# Shaping a helical minibinder against the Veg protein

A histidine sits in a loop of the Veg protein from a Mollicutes bacterium, beside a short stretch of strands and a helix. This surface was the site for an 87-residue minibinder.

Target sequence: MIESIKEKVINHLNKQVKVTSKENRNRNEIFYGNVTEIYSHVFIVSNGVETKSYSFSDILAKDIKVEFL

Starting binder: SREIIERFKRQFEAFKPKVAAAIESGDPEEVRRLLREEFAAHIDELVRFLRTADDGDKEEADEILFDYFRFRRTAQRELKQIEEEQR

A model of the two together, with the target as the first chain:
């Protein structure tokens, strides 16, 4: 359920996550950063230099994987 | 403001046919560029606006963000089909 995913991200506010995104069939991108902002449909991860926006529904669809560090 | 929200809506309405045209022409490099580069720039602008917007504008910007991510997911599926058909 999207609500339990949102709760996990909320509980990790200002803490580090590892986000793995599918680039294509054989390639993943990995981004390490802290969860800095949380909105209704998206959350923001920052490493202090770059920021990236991710959708909660992309976690559900397994297009991205979030590891809570 | 409503002017800024309307600009974001127009930007999204212009972005969608650019991606659709690249898909129709069978140009996976242009589809990939649009979804990686232009998409990210549009999201960055919306997020920057979210940080200072009032509650009503935040809600509208959030809905536009949702629509952007939903559209990207669909377009990425189309990109995969183009790449498989061109093998």
């Amino acid at each position: 359920m999207i609500e339990s995913i949102k709760e996990k991200v909320i509980n990790h506010l200002n803490k580090q996550v590892k986000v793995t995104s599918k680039e294509n069939r054989n390639r993943n991108e990995i981004f390490y950063g802290n969860v800095t902002e949380i909105y209704s449909h998206v959350f923001i991860v920052s490493n202090g230099v770059e920021t990236k926006s991710y959708s909660f529904s992309d976690i559900l669809a397994k297009d991205i994987k979030v590891e809570f560090l | 403001s409503r002017e800024i929200i309307e600009r974001f809506k127009r930007q999204f309405e212009a972005f969608k046919p650019k991606v659709a045209a690249a898909i129709e022409s069978g140009d996976p490099e242009e589809v990939r560029r649009l979804l990686r580069e232009e998409f990210a720039a549009h999201i960055d602008e919306l997020v920057r606006f979210l940080r200072t917007a009032d509650d009503g504008d935040k809600e509208e910007a959030d809905e536009i963000l949702f629509d952007y991510f939903r559209f990207r997911r669909t377009a990425q599926r189309e990109l995969k089909q183009i790449e498989e058909e061109q093998r």

All structures and outcomes were computed, not measured. Each candidate was built on, and compared with, the best design so far, called the reference. Changes always refer to the binder, whose second and third helices faced the target.

## 1. D62Y and F66W

Predicted affinity fell sharply with D62Y and F66W. In helix 3, Asp62 had rested against the target's Ser40, and Phe66 against its His41. The candidate could not be placed reliably. The larger rings may have crowded this loop, but their effects could not be separated.

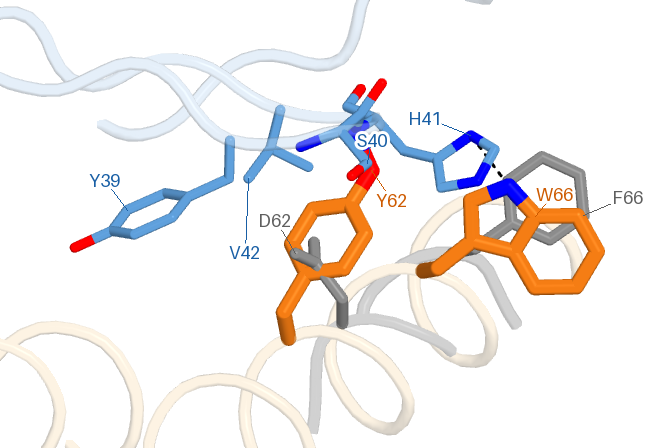
D62Y and F66W near target Ser40 and His41, with old side chains gray, new ones orange and target residues blue. Here and below, any dashes link polar atoms that lie close in one sampled model; only those that persist from model to model count as bonds in the text.

## 2. R73N

R73N made the binder stick less tightly in the prediction. Arg73, in helix 3, had hydrogen-bonded to target Ser57 and formed a salt bridge with Asp58. Short, neutral asparagine probably could not replace that reach and charge, and the binding position became uncertain.

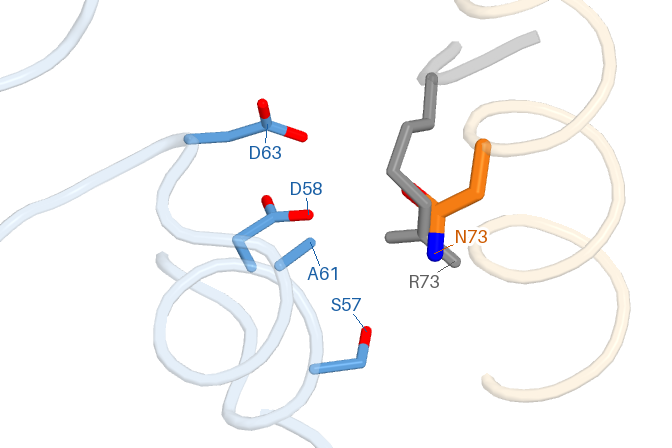
R73N beside target Ser57 and Asp58.

## 3. Q76R

Q76R was a predicted improvement and entered the reference. Gln76, in helix 3, had made no lasting contact, whereas the longer arginine grazed target Lys22. So light a touch did not explain the gain.

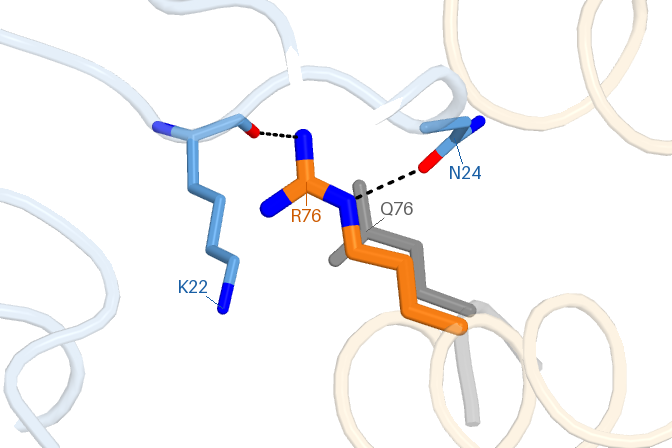
Q76R near target Lys22 and Asn24.

## 4. E29D and R76E

The expected effect of E29D with R76E was detrimental, and no dependable complex emerged. Glu29, in helix 2, had been out of contact, so reversing the charge at position 76, near target Lys22, was the likelier cause, though untested alone.

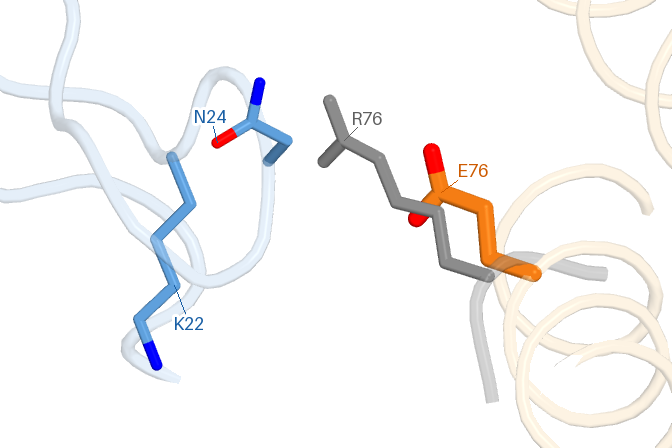
R76E near target Lys22 and Asn24.

## 5. F69L

Predicted affinity was maintained after F69L, and the reference stood. Phe69, in helix 3, had covered target Val42, Tyr54 and Ser55; leucine covered these and Ser53. Binder Asp62 gained backbone hydrogen bonds, while Arg72 lost its salt bridge to target Asp58. An aromatic ring seemed unnecessary for this packing.

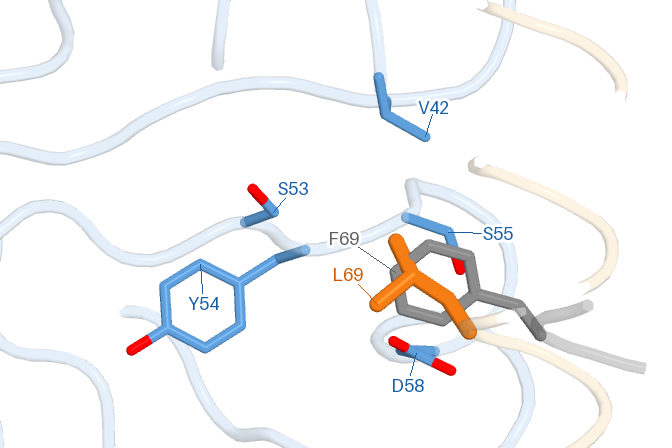
F69L among target Val42, Ser53, Tyr54 and Ser55.

## 6. I43Y and R72K

With I43Y and R72K, the binder was predicted to hold far less tightly. Ile43, in helix 2, had brushed target Ser53, and Arg72, in helix 3, had paired with Asp58. The candidate's placement was unresolved. Tyrosine's bulk or lysine's shorter reach could have been responsible.

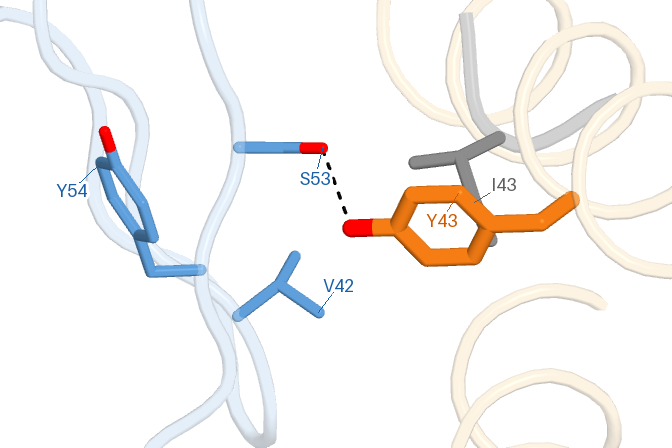
I43Y near target Val42, Ser53 and Tyr54.

## 7. R51Y

R51Y was a computed regression. Arg51, in helix 2, had lain against target Glu37 in a salt bridge. Tyrosine removed the charge and added a rigid ring, either of which might explain why the candidate found no clear position.

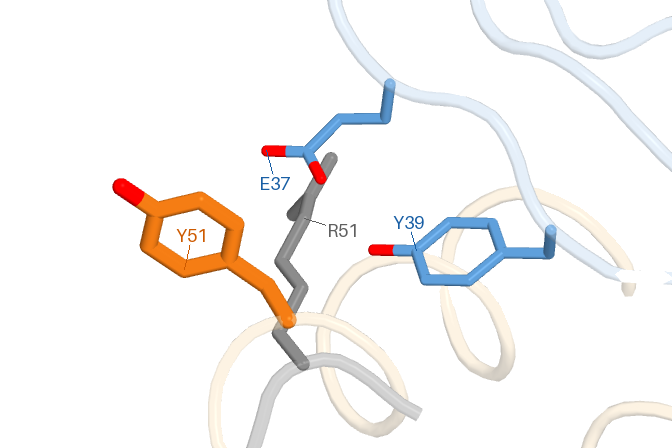
R51Y near target Glu37 and Tyr39.

## 8. D44T and F69R

D44T with F69R had a detrimental effect on predicted affinity, leaving the complex poorly defined. Asp44, in helix 2, had no stable partner. A charge replacing Phe69 plausibly suited target Val42 and Tyr54 poorly, although the pairing left this unproven.

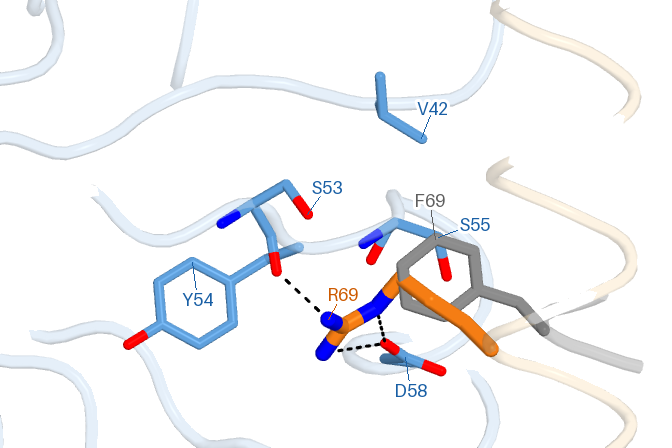
F69R facing target Val42, Tyr54 and Ser55.

## 9. F69H and R87Q

Predicted affinity increased with F69H and R87Q, and both were carried forward. His69 kept the packing on target Tyr54 and Ser55, left Val42, and hydrogen-bonded to the side chain and backbone of Ser53. Its polar ring seemed well matched to this strand. Terminal Gln87 skimmed target Arg25, which Arg87 had not steadily reached. Binder Asp62 also gained backbone hydrogen bonds, while Arg72 and Arg73 lost their links to target Asp58 and Ser57, respectively.

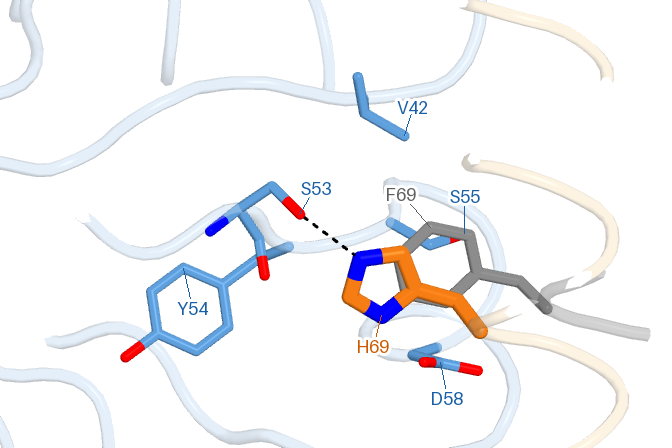
F69H beside target Ser53, Tyr54 and Ser55.

## 10. V47L

V47L made the modelled binder stick far more tightly and joined the reference. Val47, in helix 2, had touched target Ile44; leucine lay instead along Thr51, Lys52 and Ser53. Its extra length apparently gave a better fit against that strand. Binder Arg73 recovered its hydrogen bond to target Ser57, and Arg51 parted from target Glu37.

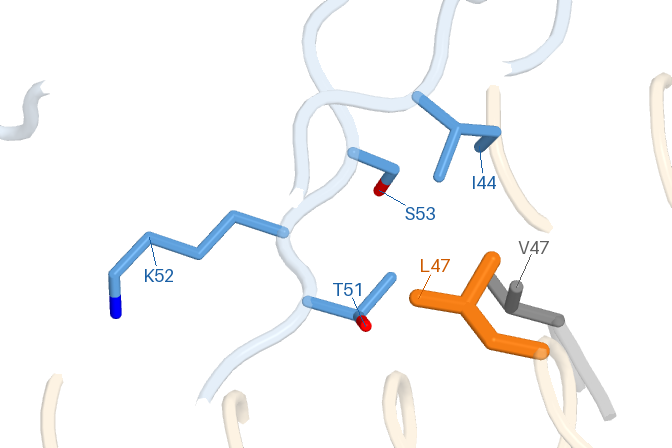
V47L near target Ile44, Thr51, Lys52 and Ser53.

## 11. D44S and Q87N

D44S with Q87N brought no predicted change, and neither was kept. Ser44 lost aspartate's faint contact with target Thr51, and the shorter Asn87 only grazed target Arg25, where glutamine had packed. Both contacts appeared peripheral.

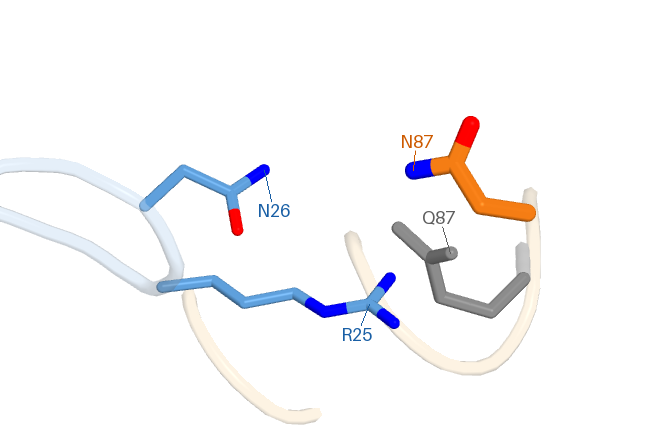
Q87N near target Arg25 and Asn26.

## 12. F66R

The computed effect of F66R was detrimental. Arginine still leaned on target His41, but perhaps complemented its ring less well than phenylalanine. Binder Leu47 also left its strand and Arg51 returned to target Glu37, suggesting that the binder had shifted.

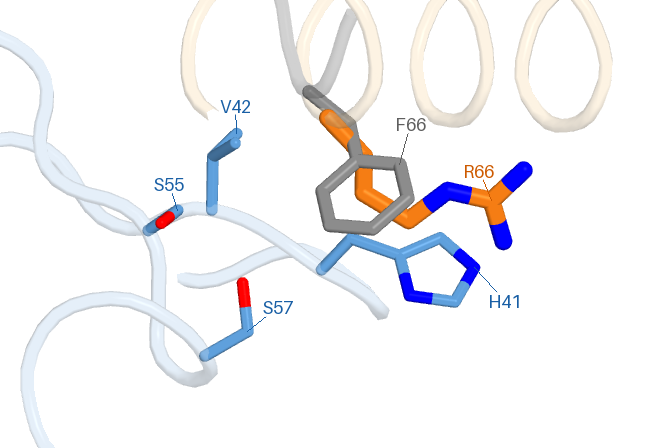
F66R beside target His41 and Val42.

## 13. H69F

Predicted affinity dropped steeply after H69F. Phenylalanine packed broadly on target Val42, Ser53, Tyr54 and Ser55, but could not hydrogen-bond to Ser53. Binder Leu47 lost its strand contacts, and the returning salt bridges of Arg51 and Arg72 did not compensate. This reversal isolated the value of His69, whose hydrogen bonds probably helped position the binder.

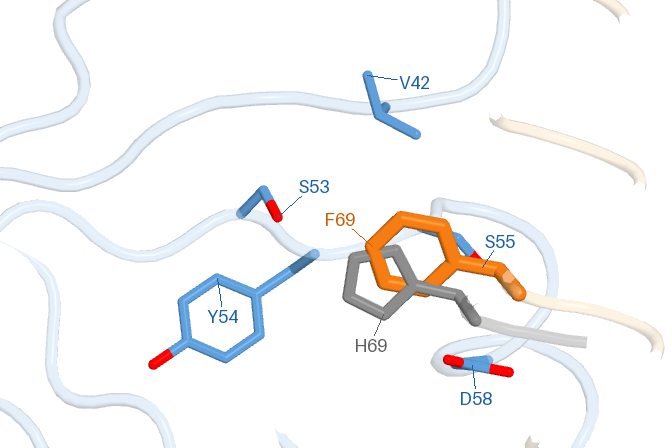
H69F beside target Val42, Ser53, Tyr54 and Ser55.

## 14. E59A and K80D

E59A and K80D, both in helix 3, gave a tighter predicted hold and were adopted. Position 59 made no lasting contact before or after. Asp80 lay against target Arg25 as lysine had, presumably easing repulsion, and binder Arg76 gained a salt bridge to target Asp63. Neither change could be credited alone.

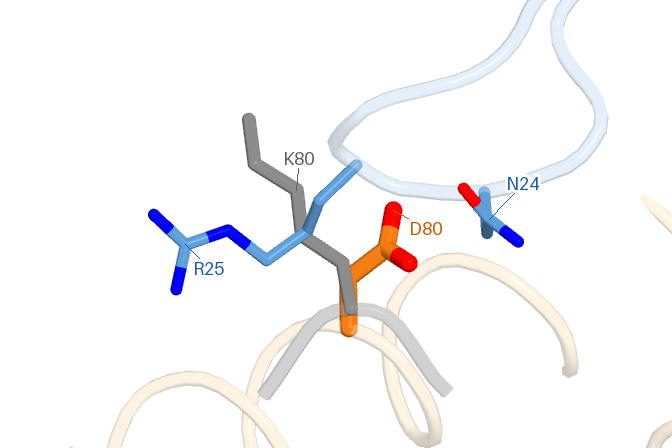
K80D near target Asn24 and Arg25.

## 15. R51G

R51G left the prediction essentially unchanged and was not retained. Arg51 now only brushed target Thr51, and glycine made no steady contact. With the bridge to target Glu37 already gone, the side chain apparently had little to contribute.

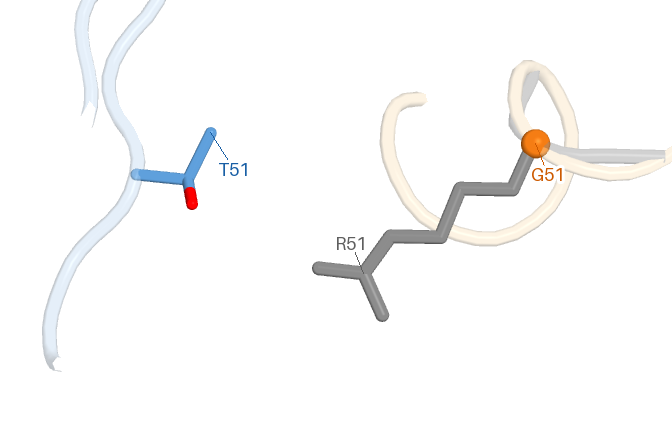
R51G near target Thr51.

## 16. F8L

The expected effect of F8L was strongly detrimental, although neither residue at this helix 1 position held a target contact. Binder Leu47 came away from target Thr51 and Lys52, and Lys58 from target Tyr39. The smaller side chain may have altered how the binder's helices packed together.

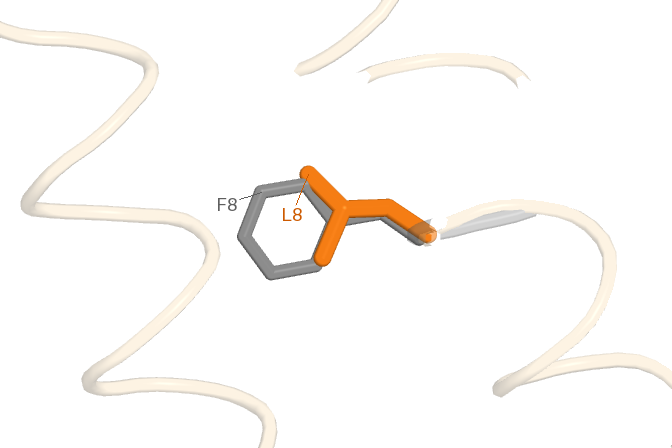
F8L, with no target residue close enough to be drawn.

## 17. K58H

Predicted affinity decreased greatly with K58H. Histidine, like lysine, met target Tyr39 from helix 3, but binder Asp62 lost its hydrogen bond to the backbone of target Ser40, and Leu47 left its strand. The stiffer ring may have displaced the binder.

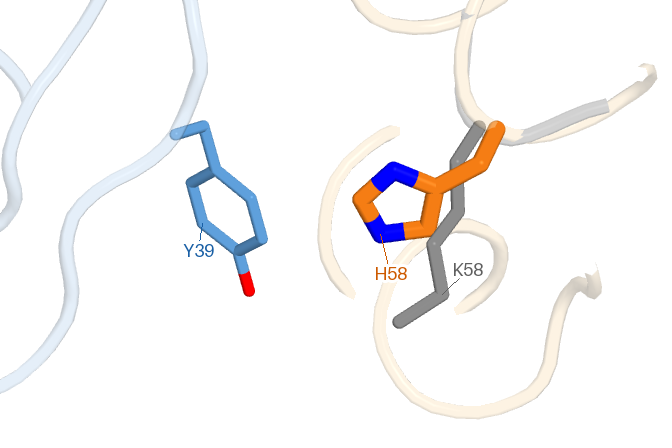
K58H beside target Tyr39, with the old binder laid onto the new pose.

## What the target wants from a binder

The best design was candidate 14, carrying V47L, E59A, F69H, Q76R, K80D and R87Q. It was predicted to bind far better than the start, with a confidently modelled interface.

Final binder: SREIIERFKRQFEAFKPKVAAAIESGDPEEVRRLLREEFAAHIDELLRFLRTADDGDKAEADEILFDYHRFRRTARRELDQIEEEQQ

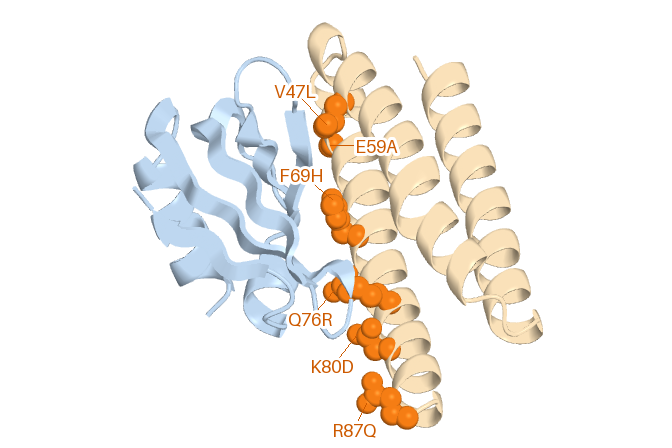
The final complex, with the target pale blue, the binder pale orange and side chains that differ from the start as orange spheres.

At the target's strand, the predictions favored leucine at binder position 47, against Thr51 and Lys52, and histidine at 69, hydrogen-bonded to Ser53. At the target's loop, they favored keeping binder Lys58 against Tyr39, Phe66 against His41, and the small, polar Asp62 bonded to the backbone from Ser40 to Val42.

Farther along helix 3, the favored design set arginines at 73, 76 and 77 against the target's acidic Asp58 and Asp63, and an aspartate at 80 beside its Arg25. Binder positions 44 and 87 tolerated small polar replacements.

The predictions argued against shortening Arg73, replacing Phe66 with arginine or His69 with phenylalanine, and, less certainly, adding bulk at binder positions 43, 62 and 66. They also favored preserving Phe8, away from the interface. Several weaker candidates regained a salt bridge to target Glu37 while losing the packing of Leu47, so that packing appeared the more valuable contact to protect.